# Designing an antibody against chicken vasotocin-neurophysin VT

Target, vasotocin-neurophysin VT (Gallus gallus): ALGDTALRQCLPCGPGNRGRCFGPGICCGAELGCYLGTAETRRCAEEDYMPSPCQAGGQPCGSDGRCAANGVCCSADTCAMDAVCLEEGSEQAEEAAEKNLTVLDGAAGDLLLRLMHLANRQQQGKQPGL

Starting Fv, numbered sequentially along each chain: VH: EVQLVESGGGLVKPGGSLRLSCAASGFTFSENTMHWVRQTPEKRLEWVATIFFIDGDSYFPDSVKGRFTISRDNAKNSLYLQMNSLRAEDTAVYYCARLGGVFIDDDNDPIGVWGQGTTVTVSS VL: DIVMTQTPLSLSVTPGQPASISCKSSQRLVNHFGLDRLNWYLQKPGQSPQLLIYYASKRASGVPDRFSGSGSGTDFTLKISRVEAEDVGVYYCMQLLDFPFTFGGGTKVEIK

Predicted structure:
Amino acid sequence: ALGDTALRQCLPCGPGNRGRCFGPGICCGAELGCYLGTAETRRCAEEDYMPSPCQAGGQPCGSDGRCAANGVCCSADTCAMDAVCLEEGSEQAEEAAEKNLTVLDGAAGDLLLRLMHLANRQQQGKQPGL
Amino acid sequence: EVQLVESGGGLVKPGGSLRLSCAASGFTFSENTMHWVRQTPEKRLEWVATIFFIDGDSYFPDSVKGRFTISRDNAKNSLYLQMNSLRAEDTAVYYCARLGGVFIDDDNDPIGVWGQGTTVTVSS
Amino acid sequence: DIVMTQTPLSLSVTPGQPASISCKSSQRLVNHFGLDRLNWYLQKPGQSPQLLIYYASKRASGVPDRFSGSGSGTDFTLKISRVEAEDVGVYYCMQLLDFPFTFGGGTKVEIK
């Protein structure tokens, strides 16, 4: 099968084109953090129309995501904190992801998403990396 | 407010040519893939052309490939459809449109915006 | 080419009653992000098409919550929970997965 054929990199996005599209509403870069549902993500919708598939990020994480920023795992439609995505010697995933997720538009929806992710991890009692 | 306004339609004989224009406003035109869609007299909708903003590549169905050309001028916020070797079956209302999807769609930058259309009639 | 089949061709609905429109594609519409590339449009009399639903189930801005989309893969449904007079027109589904992009044949909704 051809399932392991190398994919092209997804479209660049965000300030200075320093990010990559992880989904039609998600733009992340190692130094930028992640933008979710903001003007910076608009060009990422183009990936839905492109004739060839693409891949962003490196290390697989979560159920179907890839590491998008330090401590942050993104799939095509959501981002969450994930210790798998921490760089060696980095702070706990919660703190690293918080820094990278604060690069969100000031829209109420983005803030709510961030708060829900943090609350869910704390209520479940899970540690980063589980 | 996001607006798309088509122009350039008219009556033309088979084998003739027309150039349609679409003036865009209210959004960052240069960062949007644009499309032409036509509606036949039988009210069927047919996709006609796409031009991607990233690389400027264009795509067409077989029914118009080789006869139609899509182009854009980002400095003028304008989209064009050059139609050559027109046939009776090209008779339709031609719309320019944004067809993309995003996670957030709002009244200030809505997705799925279509112009009012311009009518092309191809007959003897 | 992906063939989009809409049923019924027309509906006559008593005001306040539900309506349901089916759209079936000849192949799966899921893209590499796992998203169904299926839009629903309404063309009211004398108007251009307007977007109702994208990604099979997301309502566009300003669309009343009586409209809902569901389904995945090859079978998709648009539902109107309570039809109102302003809902009359022709409904189209459209696949945006692969070129050539294609539309369903339309479903005319009328008030009886």

All structures and binding outcomes here are computed predictions, not measurements.

## Variant 1

Q: What follows from mutating heavy-chain phenylalanine 103 to tryptophan, with light-chain histidine 32 to tryptophan and phenylalanine 33 to valine?

A: Predicted binding is essentially unchanged, so the start remains the working design. Light-chain Trp32 takes over packing that Phe33 supplied against target Phe22, Gly23, Pro24, Glu47 and Cys54, suggesting that one ring compensates for the other.

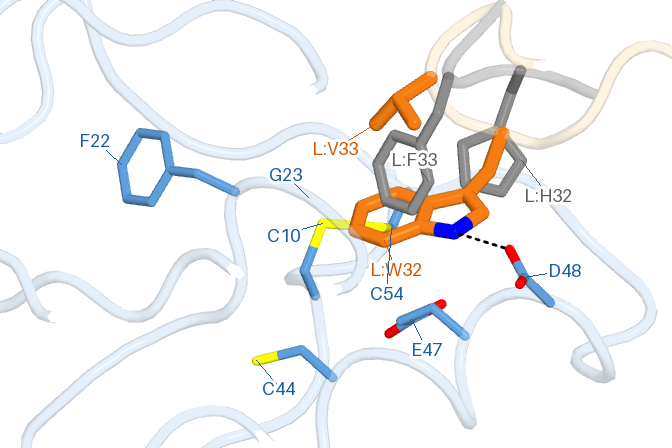
Light-chain histidine 32 to tryptophan and phenylalanine 33 to valine (old gray, new orange), near target Phe22 and Glu47 (blue). Dashes in these pictures mark polar contacts in a single prediction; a bond that most other predictions lack is treated as absent in the text.

## Variant 2

Q: What about heavy-chain asparagine 32 to arginine, arginine 98 to tryptophan and isoleucine 104 to tyrosine, with light-chain histidine 32 to tyrosine?

A: This variant severely underperforms in silico. Four larger side chains may crowd the interface, but no reliable structure emerges to confirm that.

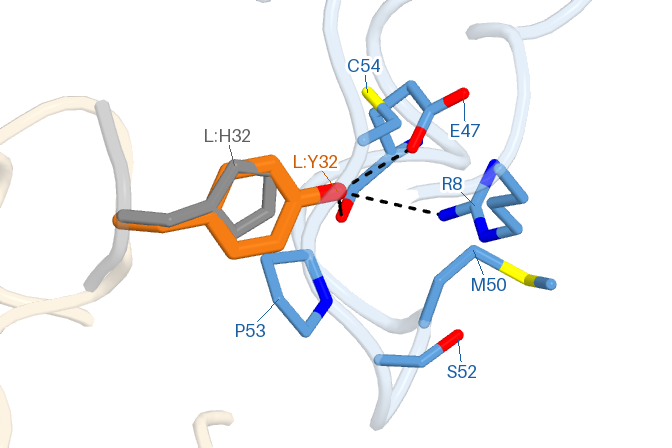
Light-chain histidine 32 to tyrosine, near target Pro53 and Cys54.

## Variant 3

Q: How do heavy-chain asparagine 32 to tyrosine and glycine 100 to methionine fare?

A: They are predicted to impair binding. Heavy-chain Met100 only grazes target Tyr49, where glycine made a backbone hydrogen bond, and heavy-chain Tyr32 hardly reaches target Arg42. The extra bulk apparently buys little.

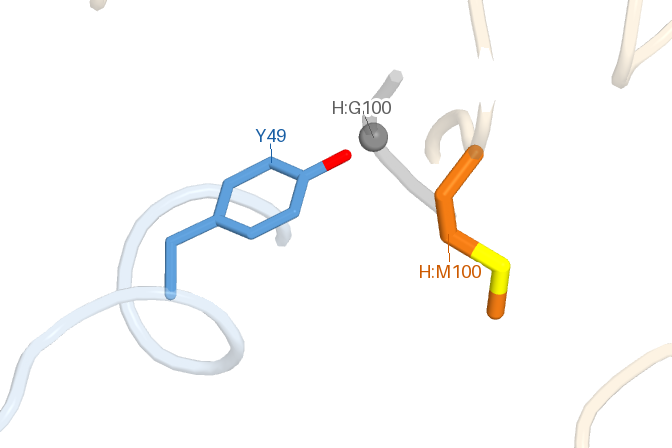
Heavy-chain glycine 100 to methionine, beside target Tyr49.

## Variant 4

Q: What comes of light-chain leucine 96 to tryptophan and phenylalanine 99 to valine?

A: The pair underperforms in silico. Both original residues brush target Tyr49, but the new complex is too uncertain to explain the loss.

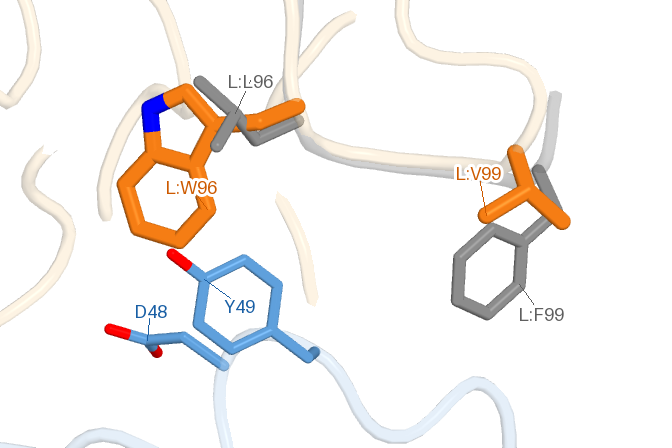
Light-chain leucine 96 to tryptophan and phenylalanine 99 to valine, near target Asp48 and Tyr49.

## Variant 5

Q: What about heavy-chain glutamate 31 to aspartate, aspartate 107 to asparagine and aspartate 109 to tyrosine, with light-chain phenylalanine 101 to tyrosine?

A: These mutations are predicted to impair binding, leaving no dependable pose. Removing two negative charges, including heavy-chain Asp109's salt bridge to target Arg42, may contribute.

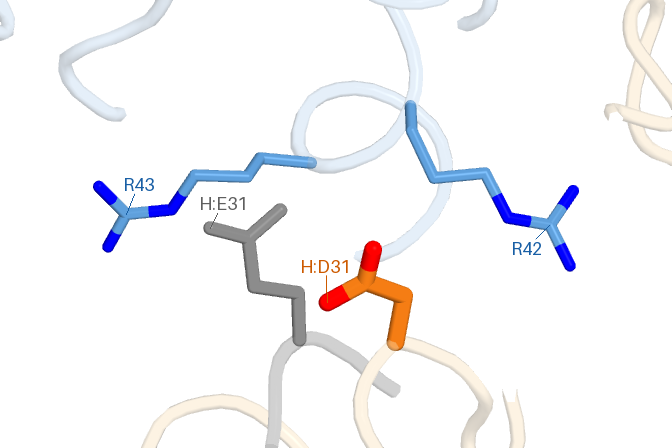
Heavy-chain glutamate 31 to aspartate, near target Arg42 and Arg43.

## Variant 6

Q: How do heavy-chain asparagine 32 to glutamate, phenylalanine 52 to leucine and glycine 101 to isoleucine fare?

A: They are predicted to improve binding, and all enter the working design. Heavy-chain position 52 exchanges packing on target Met50 for Glu46 while keeping Tyr49. Heavy-chain His35 and Phe53 gain hydrogen bonds to target Tyr49 and Glu46, respectively. The smaller leucine may let its neighbours settle closer, though its effect is not isolated.

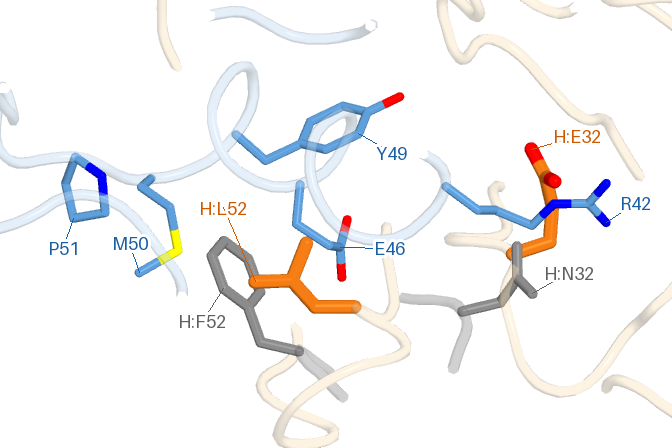
Heavy-chain phenylalanine 52 to leucine and asparagine 32 to glutamate, near target Glu46 and Tyr49.

## Variant 7

Q: What follows from heavy-chain phenylalanine 53 to tyrosine, with light-chain histidine 32 to isoleucine, arginine 37 to asparagine and phenylalanine 101 to isoleucine?

A: They are predicted to impair binding sharply, and the antibody cannot be placed reliably. Plausible costs include light-chain Arg37's salt bridge to target Asp48 and light-chain Phe101's ring against target Tyr49.

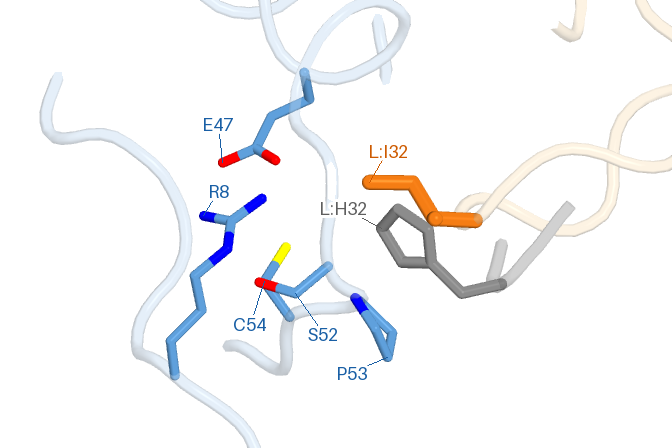
Light-chain histidine 32 to isoleucine, near target Pro53 and Cys54.

## Variant 8

Q: What about heavy-chain threonine 33 to tyrosine, isoleucine 54 to glutamate and aspartate 109 to phenylalanine?

A: This variant greatly underperforms in silico, with no trustworthy structure. Tyrosine may not fit where threonine met target Glu46 and Tyr49, and the new glutamate may repel that same Glu46.

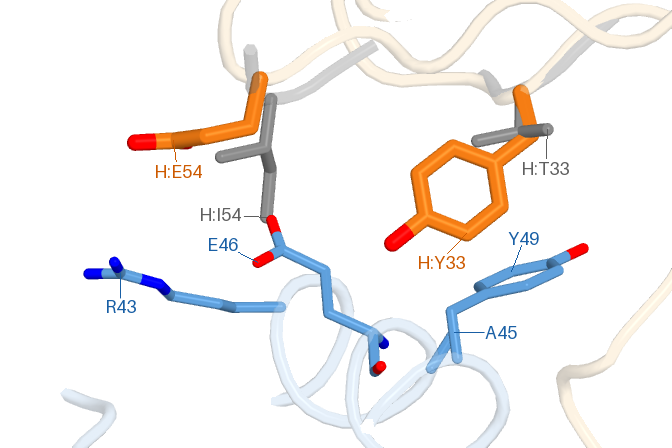
Heavy-chain threonine 33 to tyrosine and isoleucine 54 to glutamate near target Glu46, with the old binder overlaid on the new pose.

## Variant 9

Q: What comes of heavy-chain threonine 33 to histidine and aspartate 109 to arginine, with light-chain leucine 96 to arginine?

A: The set is predicted to impair binding severely. The pose is uncertain, but heavy-chain position 33 again gains a ring, and heavy-chain Arg109 could repel target Arg42, which aspartate attracted.

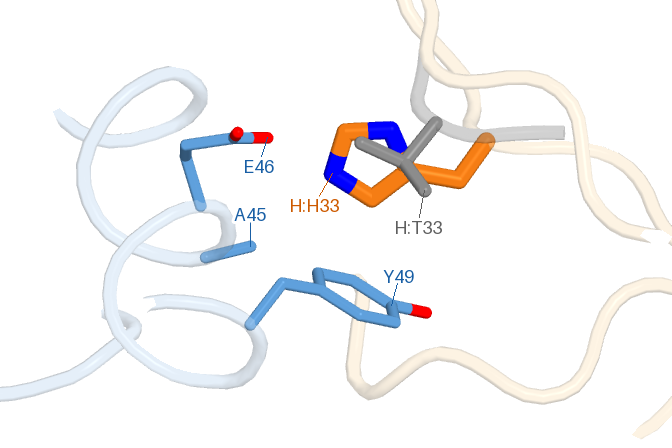
Heavy-chain threonine 33 to histidine, near target Glu46 and Tyr49.

## Variant 10

Q: How do heavy-chain threonine 33 to valine and phenylalanine 103 to valine fare?

A: The pair outperforms in silico and joins the working design. Heavy-chain Val33, similar in size to threonine, loses the hydrogen bond to target Glu46 but still rests against Tyr49. Heavy-chain Val103 releases target Pro24, which heavy-chain Val102 picks up. Repacking may outweigh the lost polar contacts, which include heavy-chain Asp109's salt bridge.

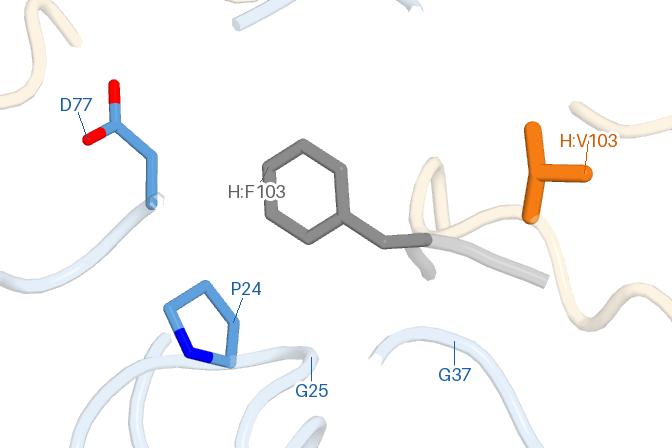
Heavy-chain phenylalanine 103 to valine, near target Pro24 and Gly37.

## Variant 11

Q: What about heavy-chain aspartate 105 to proline with light-chain lysine 58 to arginine?

A: Predicted binding holds level, and neither is kept. Light-chain Arg58 gains a salt bridge to target Asp77, while the proline trades a backbone hydrogen bond with target Gly37 for contact with Ala108. Gains and losses may cancel.

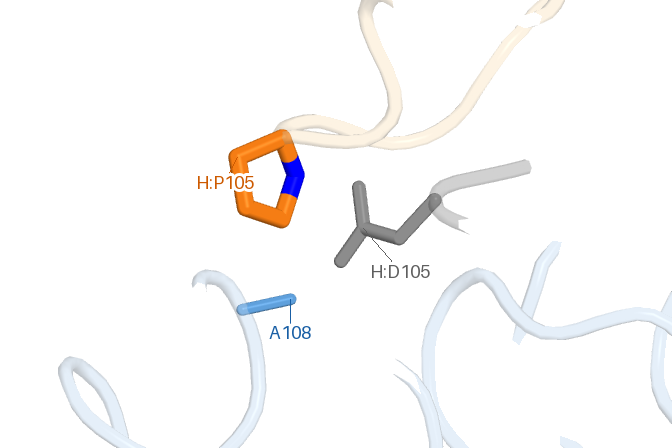
Heavy-chain aspartate 105 to proline near target Ala108, with the old binder overlaid.

## Variant 12

Q: What follows from heavy-chain aspartate 106 to leucine and aspartate 107 to asparagine?

A: They are predicted to impair binding. The first removes a hydrogen bond to the backbone of target Ala39, the second a salt bridge to target Arg42. New hydrophobic contacts with target Leu104, Ala108 and Leu112 apparently cannot compensate.

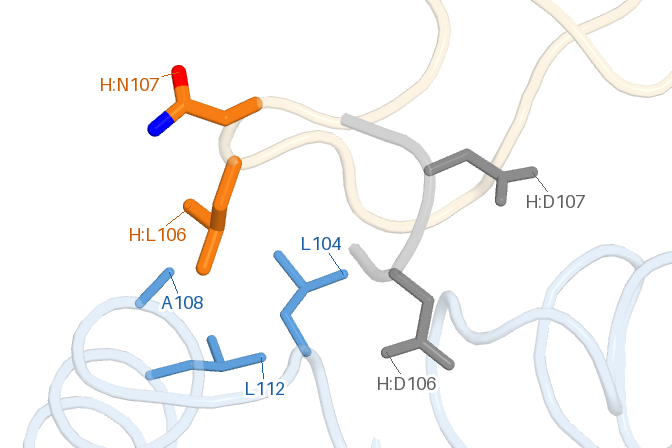
Heavy-chain aspartate 106 to leucine and aspartate 107 to asparagine near target Leu104 and Leu112, with the old binder overlaid.

## Variant 13

Q: What about heavy-chain aspartate 105 to proline and asparagine 108 to proline, with light-chain lysine 58 to arginine and phenylalanine 99 to tyrosine?

A: This variant outperforms in silico and becomes the working design. Two of its mutations were jointly neutral in variant 11, pointing to the other two or to the combination. Light-chain Tyr99, with its added hydroxyl, hydrogen-bonds to the backbone of target Tyr49. Heavy-chain Pro108 makes no lasting contact but may stiffen its loop, CDR-H3.

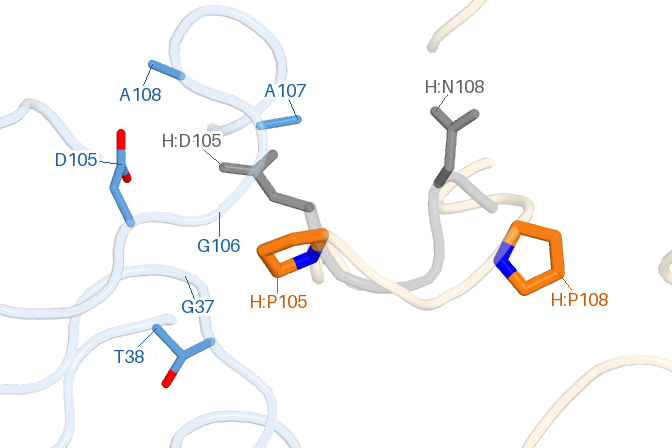
Heavy-chain aspartate 105 to proline and asparagine 108 to proline, with target Gly37 and Ala107.

## Variant 14

Q: What comes of heavy-chain valine 103 to histidine and isoleucine 104 to arginine, with light-chain arginine 37 to tyrosine and arginine 58 to tryptophan?

A: They are predicted to impair binding greatly, and the antibody shifts. Heavy-chain Arg104 puts positive charge beside target Arg42, where isoleucine packed. Light-chain Tyr37 hydrogen-bonds to target Asp48 but cannot replace the salt bridge. Both changes plausibly hurt.

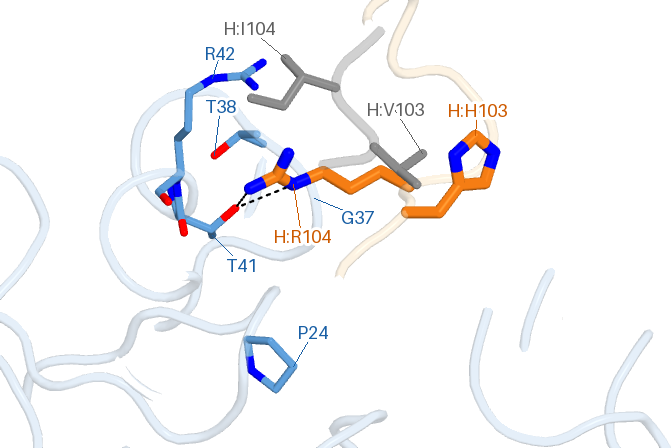
Heavy-chain isoleucine 104 to arginine and valine 103 to histidine near target Thr41 and Arg42, with the old binder overlaid.

## Variant 15

Q: How do heavy-chain glutamate 32 to tyrosine and light-chain histidine 32 to methionine fare?

A: They roughly match the working design in silico and are not kept. Methionine retains packing against target Pro53 but loses histidine's hydrogen bond to the Cys54 backbone, suggesting that bond is dispensable. Tyrosine merely skims target Arg42.

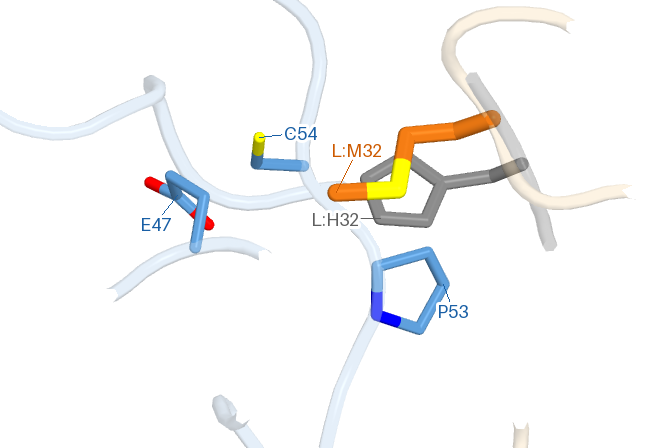
Light-chain histidine 32 to methionine, near target Pro53 and Cys54.

## Variant 16

Q: What about heavy-chain phenylalanine 53 to arginine, glycine 100 to isoleucine and aspartate 107 to arginine, with light-chain tyrosine 54 to asparagine?

A: The variant underperforms in silico, in an altered pose. Heavy-chain Arg53 pairs with target Glu46 but sits near target Arg43, and the charge reversal at heavy-chain position 107 breaks the bridge to target Arg42. Added positive charge seems ill suited here.

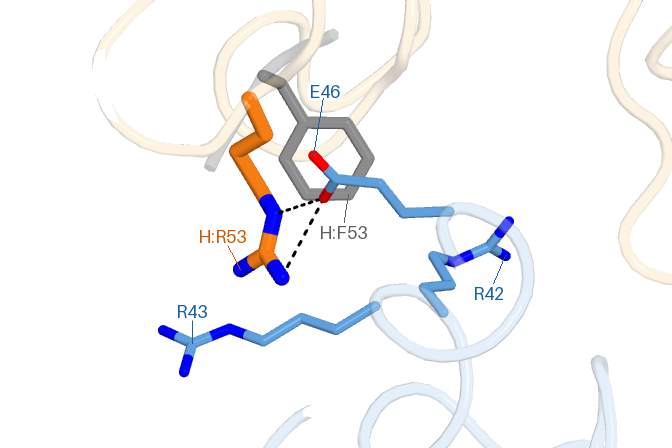
Heavy-chain phenylalanine 53 to arginine, near target Arg43 and Glu46.

## Variant 17

Q: What follows from heavy-chain threonine 28 to aspartate and valine 103 to threonine, with light-chain arginine 58 to lysine and tyrosine 99 to histidine?

A: Together they are predicted to impair binding. Histidine preserves the hydrogen bond to target Tyr49, but aspartate loses threonine's contact with target Arg42. The antibody also moves, shedding packing against target Leu11 and Ala76. No single cause stands out.

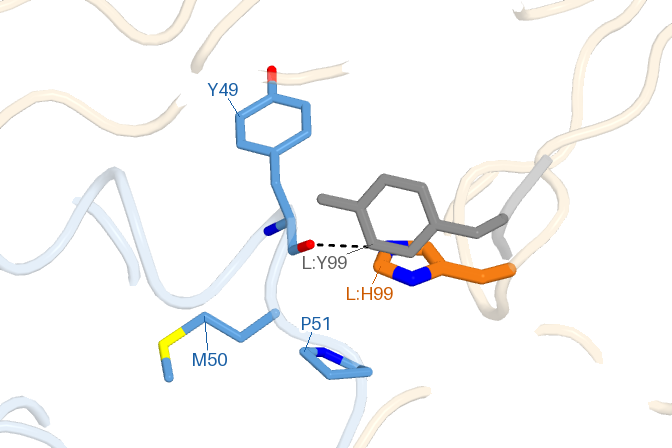
Light-chain tyrosine 99 to histidine, near target Tyr49 and Pro51.

## Variant 18

Q: What about heavy-chain valine 33 to threonine, serine 58 to threonine and valine 103 to proline, with light-chain arginine 58 to lysine?

A: Predicted binding scarcely moves, so the working design stands. Heavy-chain Thr33 regains its hydrogen bond to target Glu46, and the proline meets target Pro24. Heavy-chain Glu32 replaces Glu31 as a partner for target Arg42, perhaps an even exchange.

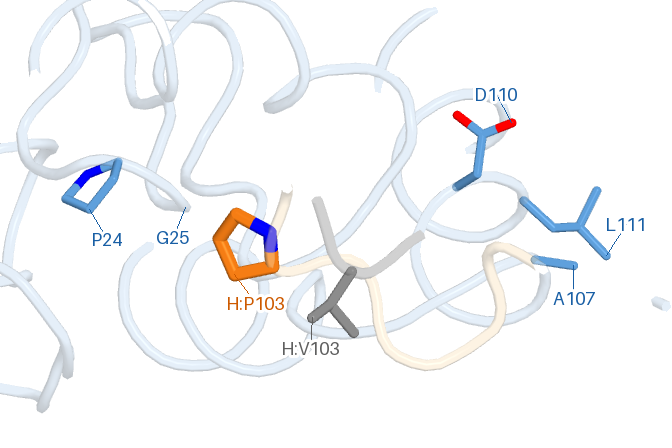
Heavy-chain valine 103 to proline, near target Pro24 and Gly25.

## What the target wants

The best design is variant 13, which carries the mutations of variants 6 and 10 and far outperforms the start in silico.

Its sequence: VH: EVQLVESGGGLVKPGGSLRLSCAASGFTFSEEVMHWVRQTPEKRLEWVATILFIDGDSYFPDSVKGRFTISRDNAKNSLYLQMNSLRAEDTAVYYCARLGIVVIPDDPDPIGVWGQGTTVTVSS VL: DIVMTQTPLSLSVTPGQPASISCKSSQRLVNHFGLDRLNWYLQKPGQSPQLLIYYASRRASGVPDRFSGSGSGTDFTLKISRVEAEDVGVYYCMQLLDYPFTFGGGTKVEIK

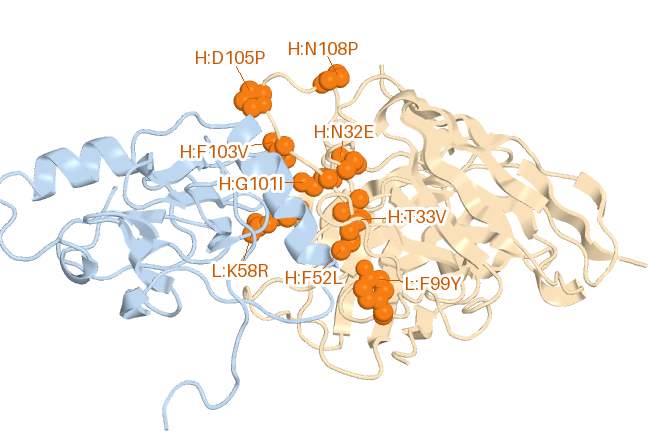
The final complex, target pale blue and binder pale orange, with side chains that differ from the start as orange spheres.

The predictions favor complementary charges: heavy-chain Glu31 and Asp107 against target Arg42, and light-chain Arg37 against target Asp48. They also favor hydrophobic heavy-chain residues at positions 52 to 54 around target Glu46, and heavy-chain Ile104 against target Thr38 and Arg42.

Light-chain aromatics carry much of the remaining modelled interface. Phe33 covers the target's Phe22 to Pro24 stretch, Tyr55 hydrogen-bonds to target Asp48, and light-chain Tyr99 and Phe101 hold target Tyr49. Compact side chains suit heavy-chain position 33 (valine or threonine) and suffice at 103.

The predictions disfavor positive charge near target Arg42 and Arg43, replacing light-chain Arg37, and bulk at heavy-chain positions 33 and 100. Every variant combines mutations, so these single-position preferences remain inferences.